The nanobody covered a largely helical surface of a DUF3284 domain-containing protein from Loigolactobacillus, where hydrophobic side chains lay alongside an aspartate and a short loop. All structures and effects on binding described here were computed, and are at best plausible estimates rather than measurements.

Target sequence: MRVEQLLNVPAAFLYHQIIDVELFEIYAHTGQQLTVAQLEGFTYQKQLADDTQAQVTITKNIRNRSYHYQTVTDTNRYEVKYDMLPLEKHKSKIVYEEKIFARAWGQRLLDFISDTFLGGLKRHNFKKMFLQIEKSY

Starting nanobody sequence: DVQLVESGGGLVQAGGSLRLSCAASGFTFSTNSMYWGRQAPGKGREWVSGILLILGETAYASSVKGRFTISRDNAKNTLYLQMNNLKPEDTALYYCARYDFDGDGSLYWGQGTQVTVSS

Computed backbone of the complex, before any changes:
Amino acid sequence: MRVEQLLNVPAAFLYHQIIDVELFEIYAHTGQQLTVAQLEGFTYQKQLADDTQAQVTITKNIRNRSYHYQTVTDTNRYEVKYDMLPLEKHKSKIVYEEKIFARAWGQRLLDFISDTFLGGLKRHNFKKMFLQIEKSY
Amino acid sequence: DVQLVESGGGLVQAGGSLRLSCAASGFTFSTNSMYWGRQAPGKGREWVSGILLILGETAYASSVKGRFTISRDNAKNTLYLQMNNLKPEDTALYYCARYDFDGDGSLYWGQGTQVTVSS
């Protein structure tokens, strides 16, 4: 799934909202208080909403521009990519990409529940969420 | 300069309640996610609760979920933590915090307020 959205906020503002959630999630699951610079390459374990165990790895972190991670379960690998493109001082584009790779044949793709950034988002819920973030600016 | 000043701590018996406050200044409070953390004697800091800008979400550590409630008053630049049904293991120095994204992206903590829960 790929979603692009224009928002009347700086790219840095969008990035900070995403990073707030991720840093909070990491602290909640590991007790580790990371800085933004420590995110890339960091790996941690979490339990998903259906009690499935998952390993999360932060695969890319470019300050104010990009935040990418993968989530690996026994059956699937999920890739999530947030890219923020500055267009003007108070206007930017966010690009969300989500890919699901089965690790075993015959496995049903799991319907990940989008209750956090780490769970991914449906296209409609993604746009609604970022419009609410824009209004908070 | 950024300041976070916690208050409302004290001595309370188990089963009691306290409301913590965090007065914030030196940054735009309404556009910042805010957090509570705590540190018990001889232990590391742990997170307690967060109130995130995105979707107005609140989150809690499992040890406090259902007992603690985080809230904010943007008009007063104040963060709150309502703590109910307190237990001796809740005894700690309680801090409010925010990430300093304009700086190095590290977590900025207040000075803390002591909560002591007697059995």

Numbering ran sequentially along each chain, without an antibody scheme. Each trial mutated the incumbent, the best binder up to that point.

With G50→D in CDR2 (trial 1), the binder was predicted to underperform the incumbent. The glycine had only grazed target F24, and the variant could not be placed reliably. A charged group may have been poorly tolerated beside that ring.

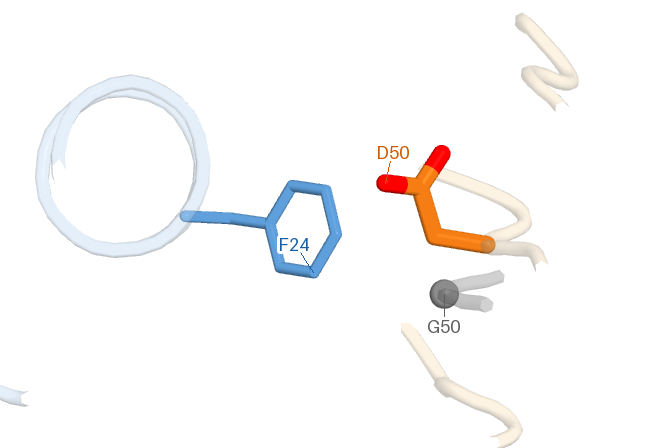
G50→D near target F24, with the old residue in gray, the new in orange and the target's residues in blue. Each close-up shows one of several predicted models, with close polar atoms joined by dashes; the text follows the consensus of the predictions, so the two can differ.

Predicted binding by the CDR3 variant Y99→R (trial 2) surpassed that of the incumbent, and the mutation was kept. Arginine preserved the tyrosine's packing against target L23 and added a salt bridge to target D20, a likely source of the gain. Binder D104 also formed a backbone hydrogen bond with target V36.

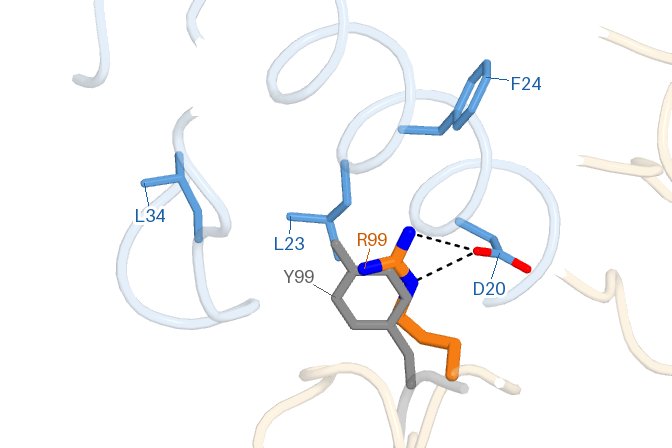
Y99→R with target D20, L23, F24 and L34.

After R99→A (trial 3), the binder showed a large loss in predicted affinity and had no reliable pose. Alanine was presumably too short to cover target L23, and it offered no charge to target D20.

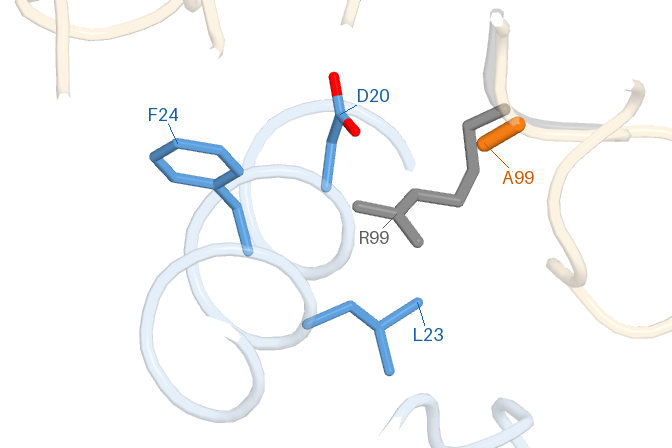
R99→A with target D20, L23 and F24.

Judged against the incumbent, the modelled hold of L53→Q/F101→T (trial 4) was neither firmer nor looser. In CDR2, glutamine exchanged packing on target Q17 and S136 for hydrogen bonds to Q17. In CDR3, threonine still met target H16 and D20 but lost I19 and V36. The polar gains may have offset the lost packing.

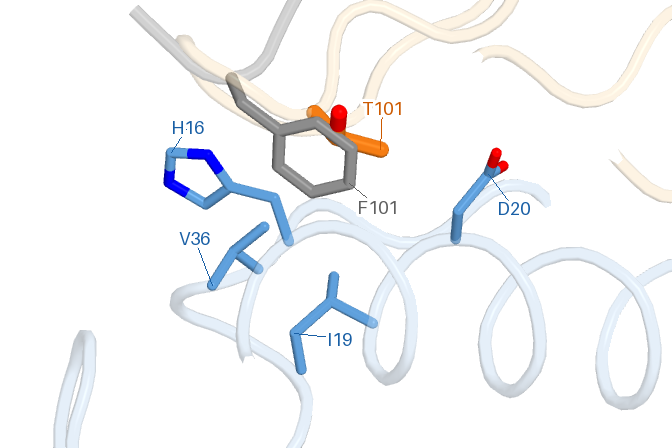
F101→T with target H16, I19, D20 and V36.

The CDR1 variant S33→R (trial 5) showed far poorer predicted binding. Serine had hydrogen-bonded to target D20, whereas arginine formed a salt bridge with it and a hydrogen bond to target Q17. Binder I54 and L55, however, lost target L118 and F117, respectively, suggesting that the added bulk disturbed CDR2 packing.

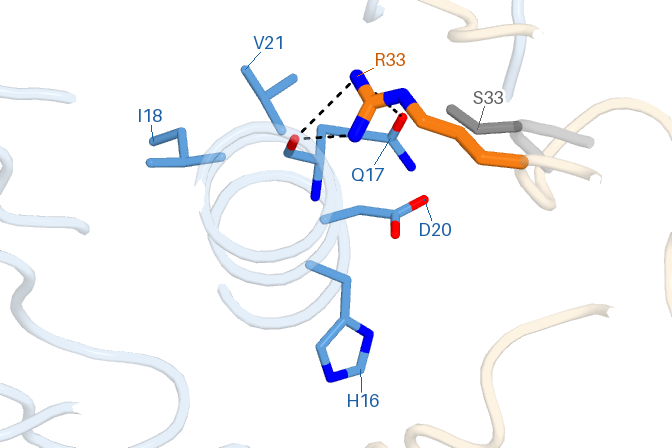
S33→R with target H16, Q17, I18, D20 and V21.

With A59→F in CDR2 (trial 6), the binder was predicted to match the incumbent. The ring retained alanine's contact with target F24 and also reached F117. This extra hydrophobic contact brought no evident benefit, and alanine stayed.

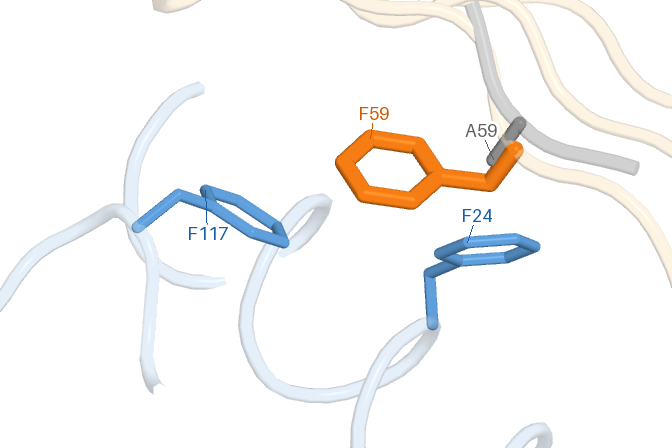
A59→F with target F24 and F117.

Computed binding by R99→Y/F101→Y (trial 7) trailed that of the incumbent. Binder Y99 kept target L23 without the salt bridge to D20, while binder Y101 hydrogen-bonded to that aspartate but lost target I19. A neutral bond may not have replaced the charge pair, although the two mutations were not separated here.

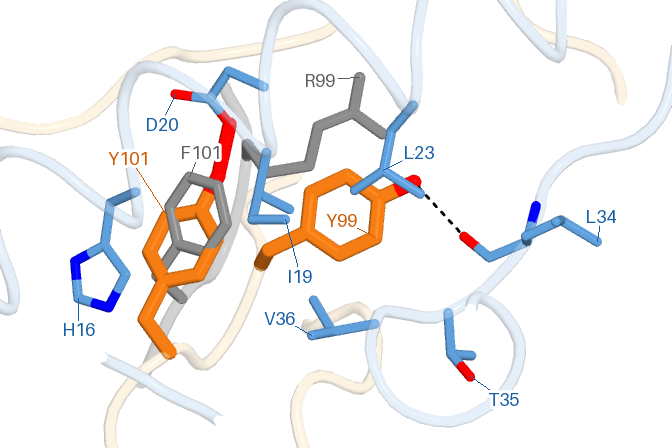
R99→Y/F101→Y with target H16, I19, D20, L23 and V36.

After L55→G/D100→Q (trial 8), predicted affinity was on a par with the incumbent's. Removing the CDR2 leucine gave up packing on target F117 and left only a glancing contact with M129. Neither residue at binder position 100 engaged the target steadily, so both original side chains appeared dispensable.

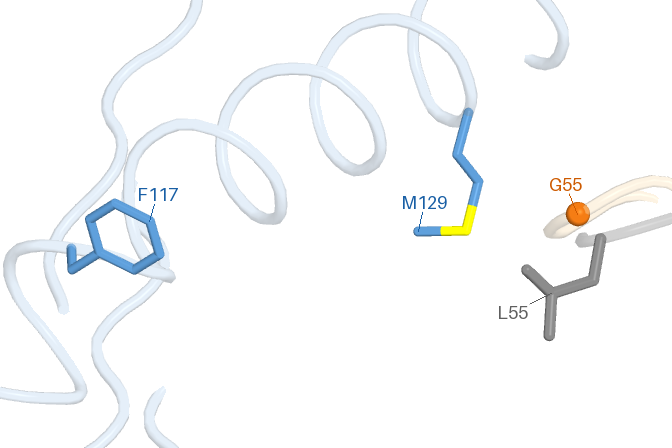
L55→G with target F117 and M129.

Relative to the incumbent, L55→Y (trial 9) was expected to hold the target about as firmly. Tyrosine kept the leucine's contact with target M129 but not F117, and binder I54 lost target L118. These contacts seemed to matter little.

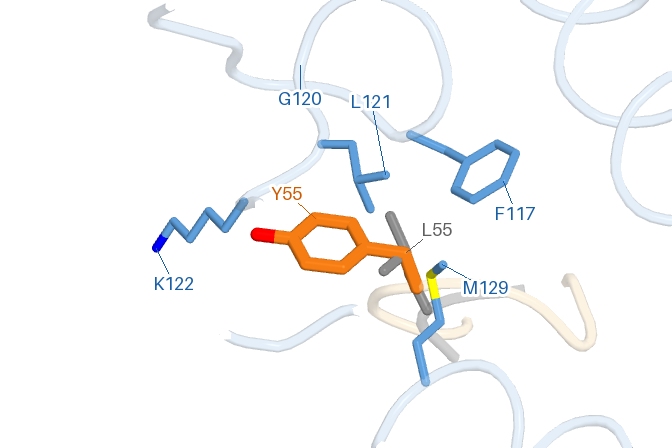
L55→Y with target F117, G120, L121, K122 and M129.

The L55→M variant (trial 10) showed essentially unchanged predicted binding. Methionine likewise rested on target M129 and missed F117. The position appeared tolerant of very different side chains, and leucine remained.

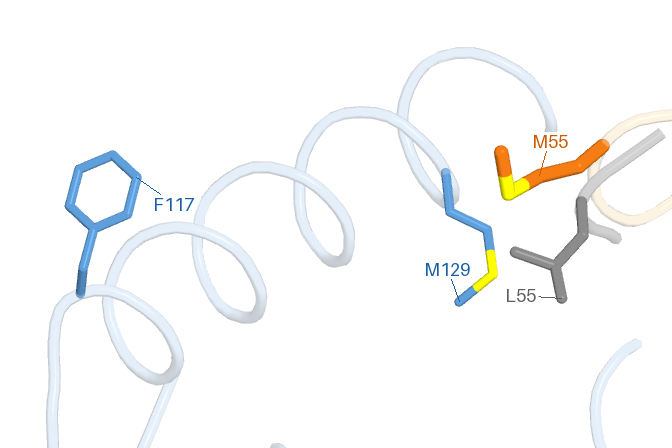
L55→M with target F117 and M129.

With F29→Y in CDR1 (trial 11), the binder was predicted to outperform the incumbent and replaced it. Phenylalanine had made no steady contact, whereas tyrosine packed against target F13 and Y137. The pose shifted, so that the backbones of binder N32 and S33 hydrogen-bonded to target D20 while binder Y35 ceased to. The gain may have reflected the aromatic packing, the new seating or both.

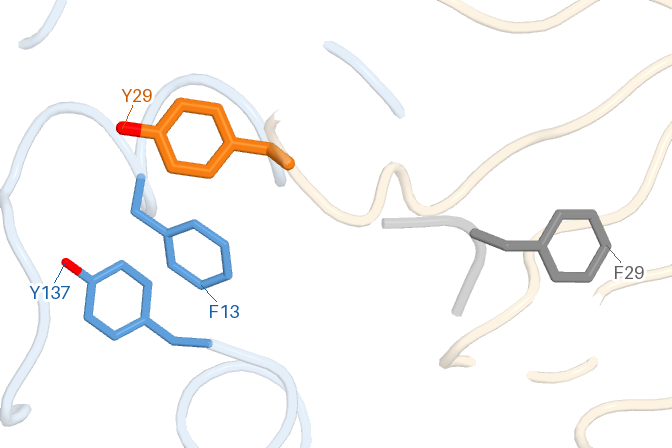
F29→Y with target F13 and Y137, the old binder superposed on the new pose.

Modelled binding by T31→R/E57→T (trial 12) resembled that of the incumbent. Both original residues had merely brushed the target, but the CDR1 arginine lay against target F13 and Y137, and the CDR2 threonine against F117. The pose moved again and the backbone bonds from binder N32 and S33 to target D20 were lost, perhaps cancelling the added packing. Neither mutation was kept.

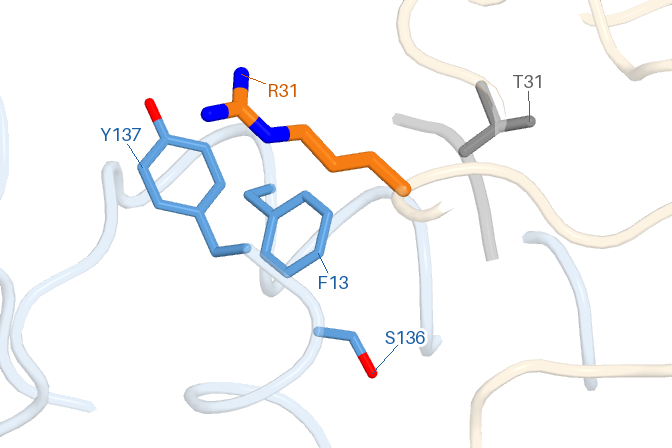
T31→R with target F13, S136 and Y137, the old binder superposed on the new pose.

After R99→F (trial 13), predicted affinity stayed level with that of the incumbent, which was retained. In the incumbent's pose, arginine no longer bridged to target D20, but packed on target L23 and hydrogen-bonded to its backbone. Phenylalanine preserved the packing, suggesting that bulk now counted for more than charge.

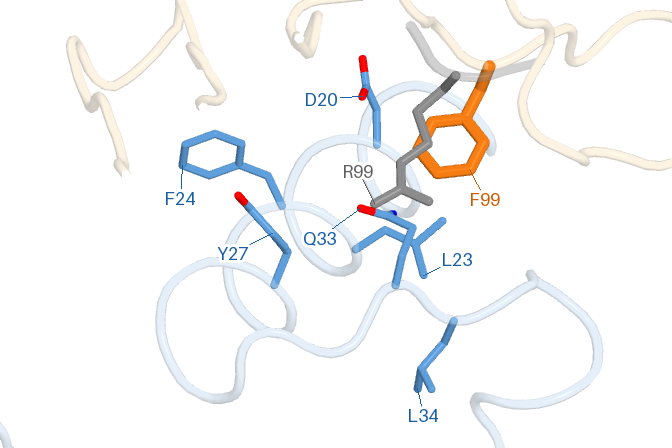
R99→F with target D20, L23, F24, Y27, Q33 and L34.

Judged against the incumbent, the computed hold of L52→S/G103→E (trial 14) was firmer, and both mutations were carried forward. The CDR2 serine kept the leucine's contact with target F24 but released V21, which binder I54 took up. Position 103 in CDR3 made no steady contact before or after. Binder T31 and N32 gained hydrogen bonds to target D20, possibly through better seating, but neither mutation could be credited alone.

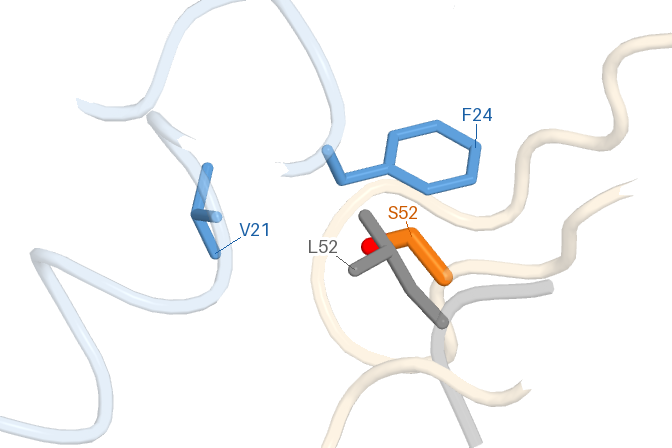
L52→S with target V21 and F24.

The F101→Y variant (trial 15) showed no clear change in predicted binding and was set aside. Tyrosine retained packing on target H16, I19, D20, L23 and V36 and added hydrogen bonds to D20. Binder T31 and N32 lost theirs, so the aspartate seemed simply to have changed partners.

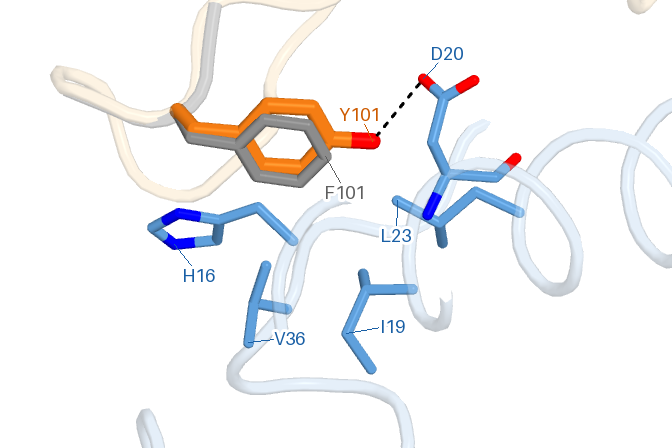
F101→Y with target H16, I19, D20, L23 and V36.

With Y29→F/R99→Y in place (trial 16), the binder was predicted to fall short of the incumbent. Position 29 lost its contact with target F13, while binder Y99 kept target L23 and hydrogen-bonded to the backbone of L34. Binder T31 and N32 also lost hydrogen bonds to target D20. Weaker CDR1 engagement was a plausible cause, though either reversion could have contributed.

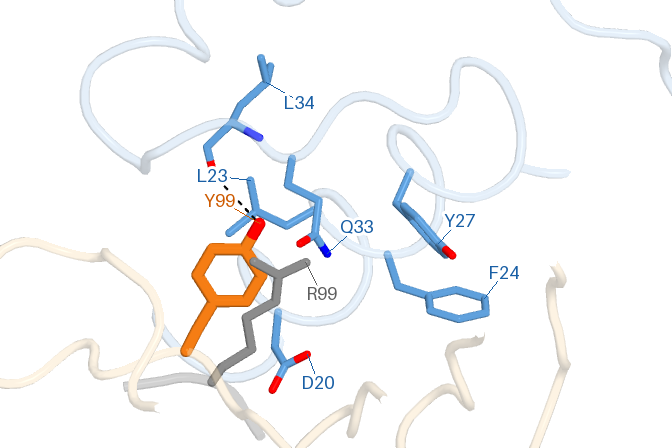
R99→Y with target D20, L23, F24, Y27, Q33 and L34.

Predicted binding by the CDR3 variant G105→Y (trial 17) was similar to that of the incumbent, and glycine was retained. It had scarcely reached target L23 and V36, whereas tyrosine packed against target Y15, H16, I19 and V36 and hydrogen-bonded to H16. Binder F101 lost target I19 and L23, suggesting that the two rings competed for one patch.

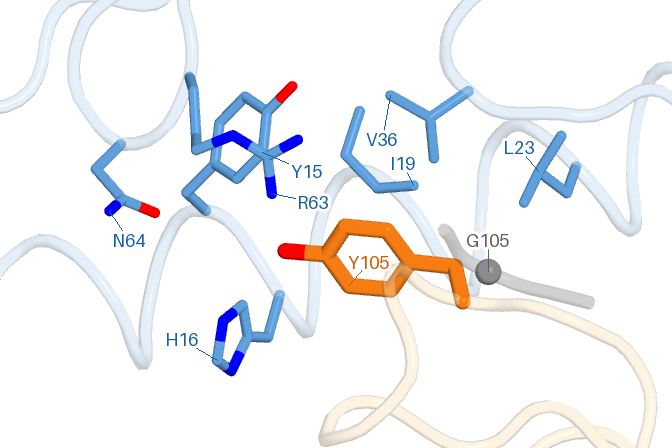
G105→Y with target Y15, H16, I19, L23 and V36.

The best design overall carried F29→Y/L52→S/Y99→R/G103→E. It was predicted to bind far better than the starting nanobody, with moderate confidence in the modelled interface.

Final nanobody sequence: DVQLVESGGGLVQAGGSLRLSCAASGFTYSTNSMYWGRQAPGKGREWVSGISLILGETAYASSVKGRFTISRDNAKNTLYLQMNNLKPEDTALYYCARRDFDEDGSLYWGQGTQVTVSS

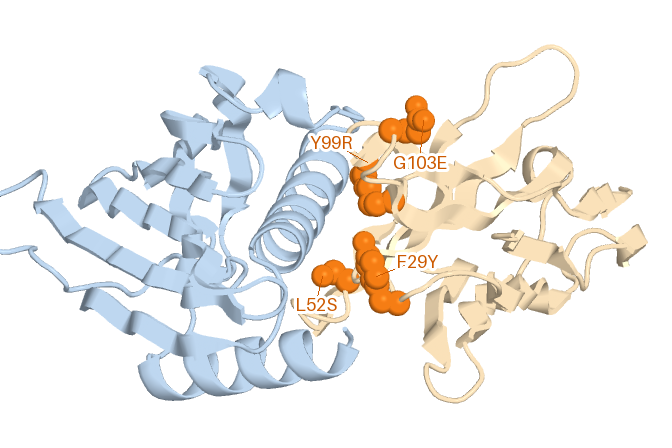
The final complex, with the target in pale blue, the binder in pale orange and side chains that differ from the start as orange spheres.

Taken together, the predictions favored a binder that surrounded target D20 with compact hydrogen-bond donors at positions 31 to 33 and covered the adjacent hydrophobic surface. Tyrosine at binder position 29 met target F13, while binder Y35 and W47 covered target Y27, and binder I54 lay on target V21, M129 and I133. Position 99 called for a large side chain against target L23: arginine was preferred to tyrosine, and phenylalanine served equally in the shifted pose. An aromatic residue at 101 spanned the patch from target H16 to V36, although threonine was tolerated alongside L53→Q. Binder S52 and E103 were supported only as a pair.

The predictions disfavored aspartate at binder position 50 and, more strongly, alanine at 99 and arginine at 33. Larger side chains at 55, 59 or 105 brought no expected advantage, and new contacts often came at the expense of existing ones.